# Side-chain swaps in a nanobody against a lipocalin-like protein

The target is a lipocalin-like domain-containing protein from Sphingobacterium.

Target sequence: MRSISKLLTCLACFVCAGCSKETSNQNRYLEGSYSGKFIVNYKNQDQTFTGDVTVRFKADSFFCTANKNRFPAGGSGTYKIVGDQIIFKDKNIWTADFDWALILNYDYTYSFDGKDLNLSKAPYQNNSYIYKLTKD

Starting nanobody, numbered sequentially: EVQLVESGGGLVQPGGSLRLSCAASGFYLGPFSTSWVRQAPGKGLEWIGRIDFLGTTSYNPSLQSLVTISRDNSKNTLYLQMNSLRAEDTATYYCARLSPTSGDEYEYWGQGTTVTVSS

In silico complex, binder last:
């Protein structure tokens, strides 16, 4: 490899691989505390409910606050980012006597621009479950 | 502040009907299951029934033909319709909800409303 050809070839290969890596790494900068609204639409009952929420991310861990209103119900454990999804693995014990989709658990489609974080649960029993959060 | 407030109790003749209300504040009833429970004077608690977050009702089999539970989510209010009342239905009536995170039987209770069925 010539110096210029080596540099261009290596940089092009690294830049292509690095670009994919850096784009993925940017999508992983959730570290910190985010506050906003939890919004649920129960379509069959034509009802929309809202509650205040804070979600904290640290390393591979998350913590979602639970207020006395239990809306959201809360959640804490580990998370991972897979494509356009955040997958939460809640590690708490829950009673059976409520809508478990109020727990921050399982798969959410997300959007994040460095400040605003939005989470939307995949369609579940004709209801929508949304977190609209802003970094604190 | 989380509160449940029952109302609509009072004196009623045997064979009569009565509708009780339970107004919730500080949380939404809709996403949770909420029960009606009663306590006759000098007796233990008796579960009447519940309505779950999907609107499905379940009843104590011994009371099923006499009671109907409903919920109005826009008013955040639970209802108990009682028919064909008897003297043994004299009790204090409560609405109650379990905590989603504890093994406690009922986390939130109302103060109750008293129904007296007098012959």
């Amino acid at each position: 490899m010539r110096s210029i050809s080596k540099l261009l070839t290596c940089l092009a290969c690294f830049v292509c691989a690095g670009c994919s890596k850096e784009t993925s790494n940017q999508n992983r900068y959730l570290e910190g505390s985010y506050s906003g609204k939890f919004i649920v639409n129960y379509k069959n009952q034509d009802q929309t409910f809202t509650g205040d929420v804070t979600v904290r991310f640290k390393a591979d861990s998350f913590f979602c606050t639970a207020n006395k209103n239990r809306f959201p119900a809360g959640g804490s454990g580990t998370y991972k980012i897979v494509g356009d999804q955040i997958i939460f693995k809640d590690k708490n014990i829950w009673t059976a006597d409520f809508d478990w989709a109020l727990i921050l658990n399982y798969d959410y489609t997300y959007s994040f621009d460095g400040k605003d974080l939005n989470l939307s649960k995949a369609p579940y029993q004709n209801n929508s479950y949304i977190y609209k959060l802003t970094k604190d | 502040e989380v509160q449940l407030v029952e109302s609509g109790g009072g004196l009623v003749q045997p064979g009569g009907s009565l509708r009780l209300s339970c107004a919730a504040s500080g949380f939404y009833l809709g996403p949770f299951s909420t029960s009606w429970v009663r306590q006759a004077p000098g007796k233990g608690l008796e579960w009447i029934g519940r309505i779950d977050f999907l609107g499905t009702t379940s009843y104590n089999p011994s009371l099923q033909s006499l009671v109907t539970i409903s919920r109005d989510n826009s008013k955040n209010t639970l209802y108990l319709q009682m028919n064909s009342l008897r003297a043994e239905d004299t009790a204090t009536y409560y609405c109650a909800r379990l905590s989603p995170t504890s093994g406690d039987e009922y986390e939130y209770w109302g103060q109750g409303t008293t129904v007296t069925v007098s012959s």

Every structure and outcome here is a prediction, with no binding experiment behind it.

## Y28M

Q: What happens when Y28, in the binder's CDR1, becomes a flexible methionine?

A: The mutant scores below the start, which remains the working design. Y28 rests against the target's F49 and F71 and hydrogen-bonds to the backbone of its T50. Methionine cannot be placed reliably, but its lack of a ring and a hydroxyl is a plausible cause.

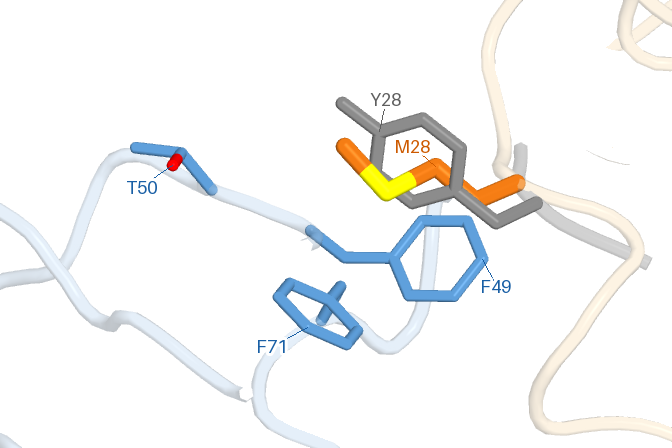
Y28M beside target F49, T50 and F71, with the old side chain gray, the new one orange and target residues blue. These views use one predicted model apiece and draw its polar contacts as dashes; the text follows the consensus of the predictions, so the two can differ.

## S33L

Q: How does a leucine fare in place of the small serine at CDR1 position 33?

A: It scores about level with the working design, so serine stays. S33 touches target D97 and makes two hydrogen bonds to it, one between backbones. Leucine keeps only the packing, so either those bonds add little or its larger surface makes up for them.

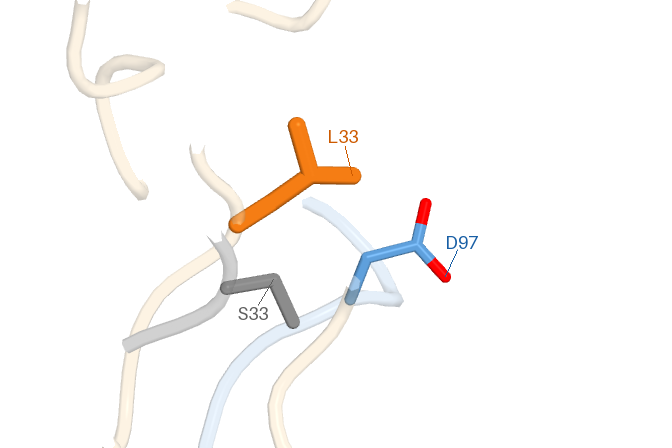
S33L next to target D97.

## E107D

Q: E107D shortens an acidic side chain in CDR3 by one carbon. Does that matter?

A: It does: this mutant scores above the working design and replaces it. E107 forms a salt bridge with target R70, whereas D107 has no lasting partner on the target. Elsewhere, binder R97 gains a hydrogen bond to the backbone of target K68, and the backbone of binder F53 loses one to target Q45. The shorter acid may let CDR3 settle in a way that outweighs the lost bridge.

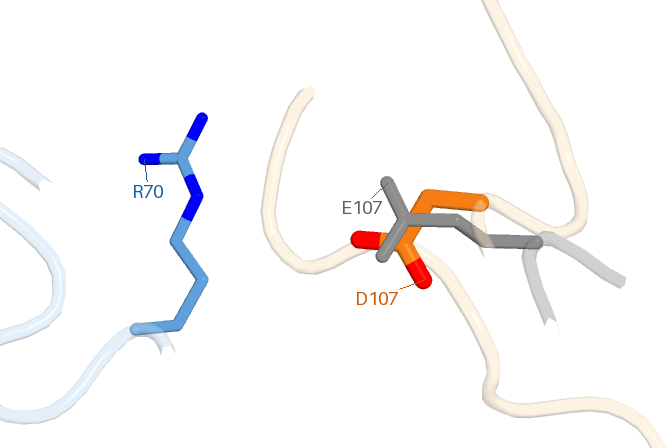
E107D with target R70.

## P31W

Q: Suppose the CDR1 proline P31 becomes tryptophan. What follows?

A: The result scores far below the working design, and proline is kept. P31 nestles against Y42, F71 and L102 of the target and shares a backbone hydrogen bond with its D99. Tryptophan's position is uncertain, though its double ring is probably too large for this hydrophobic spot.

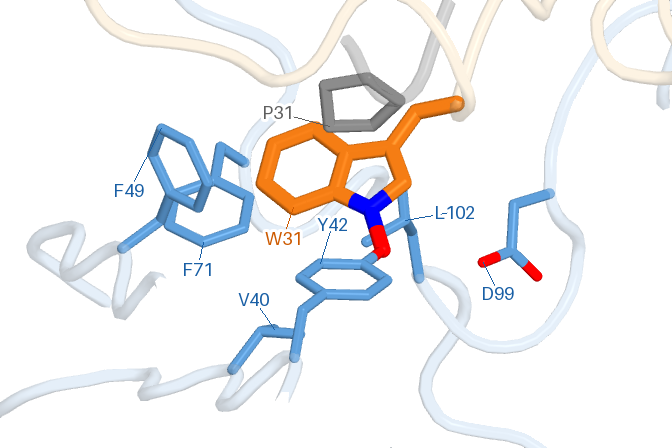
P31W among target V40, Y42, F49, F71, D99 and L102.

## P100E

Q: What about trading P100, in CDR3, for a negatively charged glutamate?

A: This swap lands far below the working design and is dropped. P100 lies against target R70 and F98 while its backbone hydrogen-bonds to target T95. Glutamate might seem a natural partner for that arginine, yet no dependable pose emerges. Losing the compact ring that packs here and restrains the loop is a likely cost.

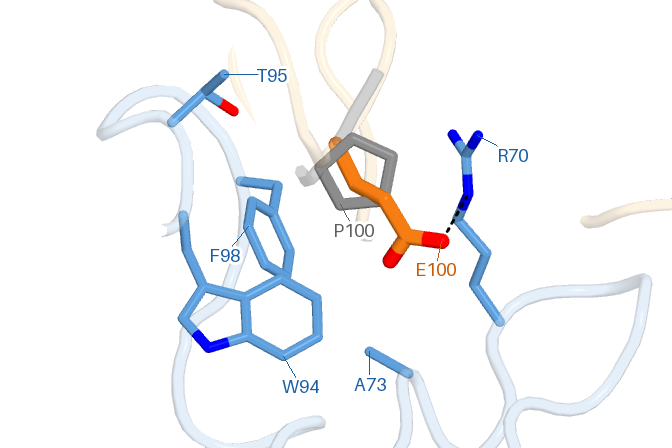
P100E with target R70, A73, W94, T95 and F98.

## F32Y

Q: F32Y adds a single hydroxyl to a CDR1 ring. Which way does it go?

A: It scores below the working design, so F32 stays. Both rings contact the target's R70, F98 and L102. Tyrosine adds a hydrogen bond to that arginine's backbone, and binder P100 picks up target W94. These gains do not explain the drop; perhaps burying the hydroxyl costs more than its bond repays.

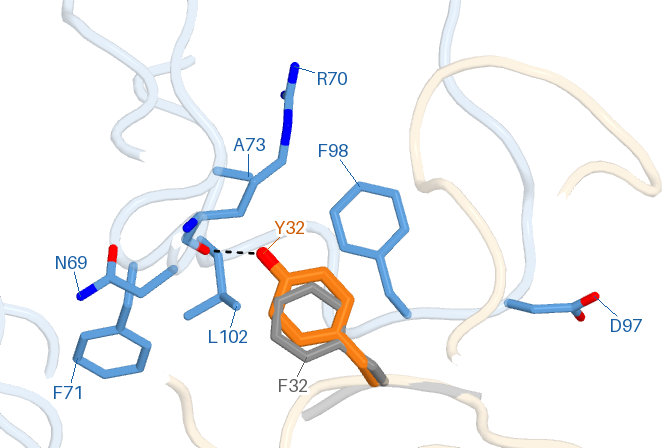
F32Y among target residues including R70, F98 and L102.

## S99T

Q: Where does threonine, one methyl group larger than the serine at CDR3 position 99, leave the design?

A: The mutant scores below the working design and is set aside. Either residue makes a hydrogen bond from its backbone to target T95, so the contacts offer no explanation. Threonine's branching may suit the loop's shape less well.

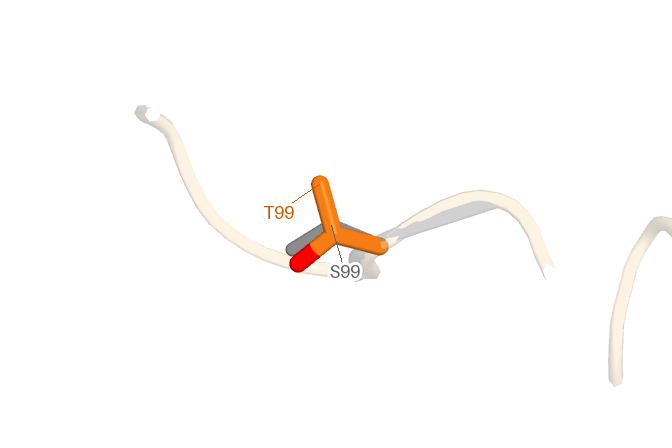
S99T, with no target residue near enough to draw.

## P31A

Q: How does a small alanine do in place of CDR1's P31?

A: Alanine scores below proline and is not adopted. The backbone bond to target D99 survives, but packing against target Y42, F71 and L102 disappears. Binder V2 shifts from target K68 to N69, which binder F27 releases. Binder Y28 gains contact with target Y42 but loses its bond to target T50, and binder Y108 gains a hydrogen bond to the backbone of target K68. Taken with P31W, this suggests a site fitted to proline's size and rigidity.

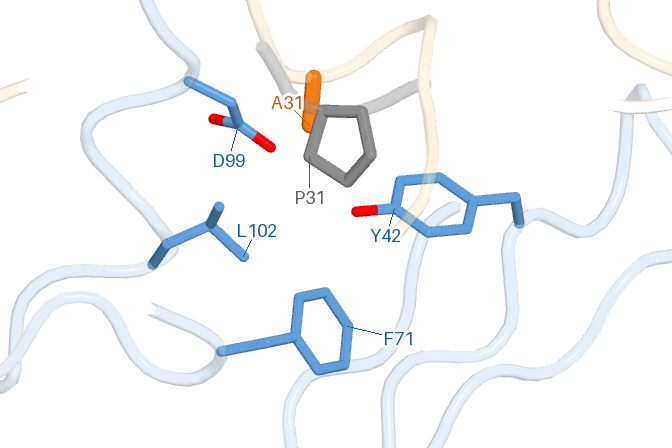
P31A beside target Y42, F71, D99 and L102.

## L98D

Q: What does replacing the hydrophobic L98 in CDR3 with aspartate do?

A: The two score about the same, and leucine remains. L98 leans on target D97, whereas aspartate puts a second negative charge beside it. Repulsion would be expected, and the contacts do not say why no clear penalty appears.

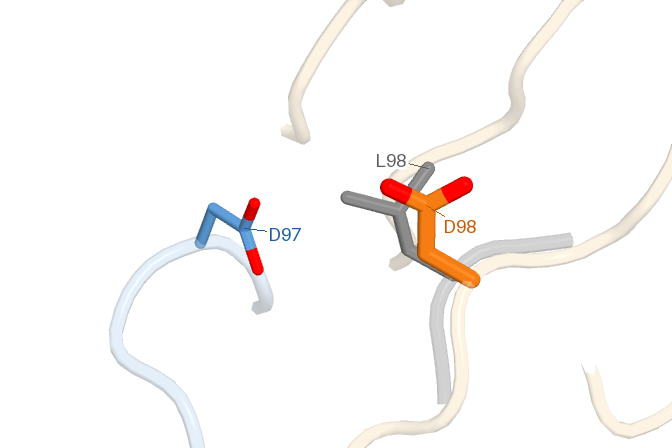
L98D next to target D97.

## S33G

Q: What if CDR1 position 33 loses its side chain altogether, going from serine to glycine?

A: Glycine scores above the working design and is carried forward with E107D. It keeps the backbone-to-backbone hydrogen bond with target D97, giving up serine's packing and second bond there. Since leucine makes little difference, side-chain bonding seems dispensable, and glycine's flexibility may let the main chains meet more comfortably.

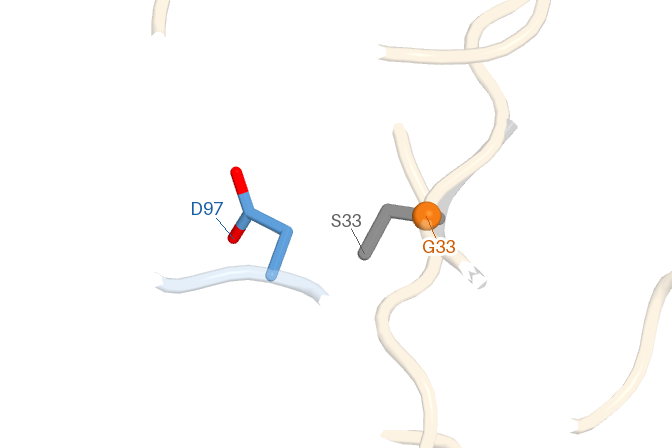
S33G with target D97.

## F32L

Q: F32L keeps this CDR1 position hydrophobic but removes the ring. How does it compare?

A: It falls below the working design, which keeps F32. Leucine still reaches target R70 and F98 but misses L102. Binder P31 also loses target L102, and binder F53 loses target D97. With tyrosine also scoring lower, the site appears to prefer a full-sized ring without a polar tip.

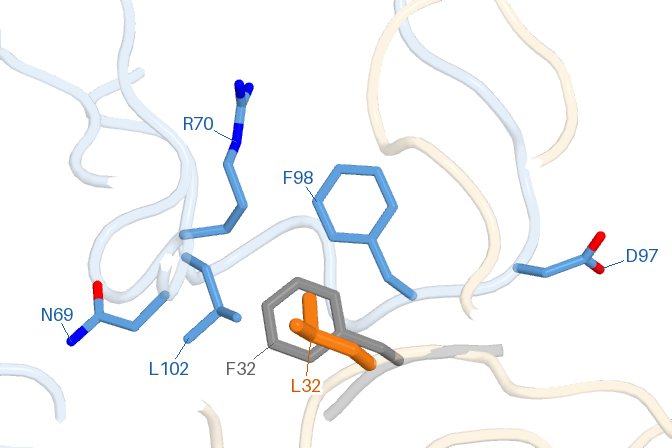
F32L among target N69, R70, D97, F98 and L102.

## Y108E

Q: At the end of CDR3, what comes of turning Y108 into glutamate?

A: The mutant roughly ties with the working design and is not kept. Y108 sits against target K68, which glutamate only grazes. Opposite charges do not guarantee a salt bridge, and the tyrosine's packing seems to contribute little overall.

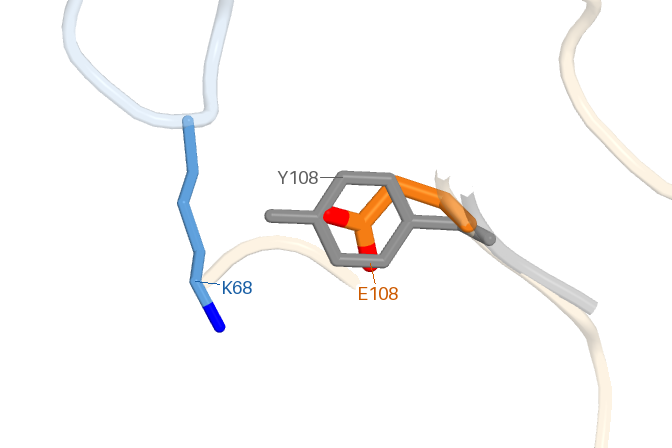
Y108E beside target K68.

## P100F

Q: How does an aromatic phenylalanine fare in place of CDR3's P100?

A: It scores far below the working design, so proline stays. P100 now contacts target R70, W94 and F98, with backbone hydrogen bonds to target T95. Phenylalanine has no trustworthy placement. Large drops with both a charged and a hydrophobic replacement point to proline's shape and backbone constraint as what matters.

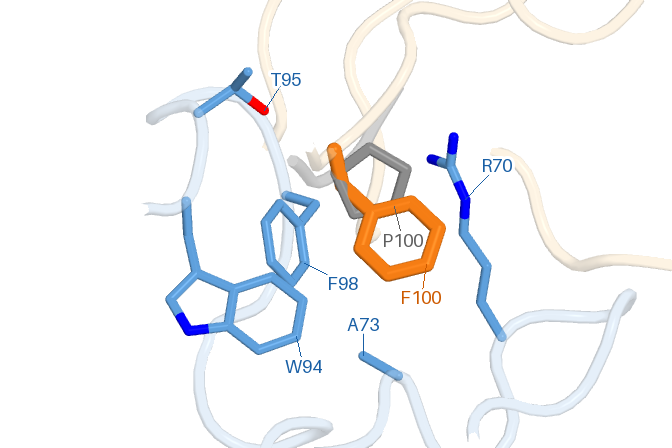
P100F with target R70, A73, W94, T95 and F98.

## L54R

Q: L54R puts a positive charge in CDR2. Does anything change?

A: Yes, the mutant scores above the working design, and L54R joins S33G/E107D. Neither leucine nor arginine holds a steady contact with the target, so direct contacts cannot account for the gain. Arginine may suit an exposed position better, or be drawn from a distance toward the target's acidic D97 and D99.

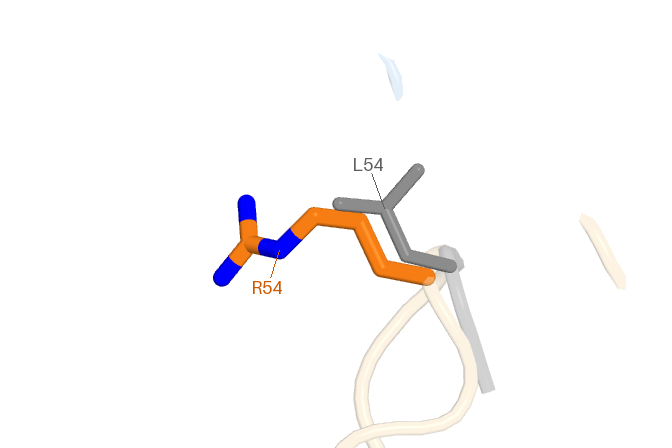
L54R, with no target residue close enough to show.

## Y108I

Q: What happens with a branched, nonpolar isoleucine in place of CDR3's Y108?

A: This mutant scores above the working design and takes its place. Isoleucine only brushes target K68, where tyrosine rests against it, while the binder's framework residue V2 gains contact with target N69. Glutamate also gives up the K68 packing without a gain, so removing the ring is unlikely to be enough. Isoleucine may act indirectly, by helping V2 settle.

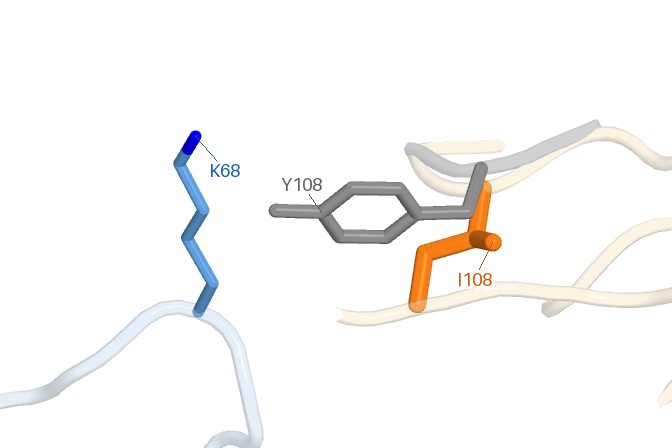
Y108I beside target K68.

## S33G/L54R/E107D/Y108I

The best design overall carries S33G/L54R/E107D/Y108I. It scores far above the start, and its interface is predicted with confidence.

Final sequence: EVQLVESGGGLVQPGGSLRLSCAASGFYLGPFGTSWVRQAPGKGLEWIGRIDFRGTTSYNPSLQSLVTISRDNSKNTLYLQMNSLRAEDTATYYCARLSPTSGDEYDIWGQGTTVTVSS

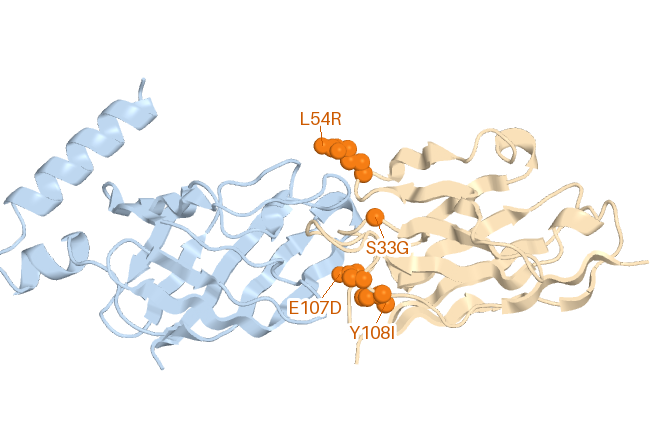
The whole final complex, with the target pale blue, the binder pale orange and the side chains that differ from the start as orange spheres.

## What this target wants from a binder

The predictions favor an interface carried by four binder rings. Y28 supplies an aromatic face for target F49 and F71 and a hydrogen bond to target T50. P31 fits against target Y42, F32 spans target R70, F98 and L102, and P100 meets target R70, W94 and F98. Backbone hydrogen bonds tie binder P31 to target D99, binder G33 and F53 to target D97, and binder S99 and P100 to target T95. Binder R50 adds a salt bridge to target D97.

Around that core, the predictions favor glycine at 33, arginine at 54, the shorter acid at 107 and isoleucine at 108, although none adds a firm side-chain contact of its own. Position 98 tolerates either leucine or aspartate.

They disfavor replacing either proline, especially with a bulky residue or, at 100, an acid. They also disfavor removing the ring at 28 or 32, adding a hydroxyl at 32 and branching at 99. An extra polar contact is a poor guide to predicted binding here: F32Y gains a hydrogen bond and scores lower, while E107D gives up a salt bridge and scores higher.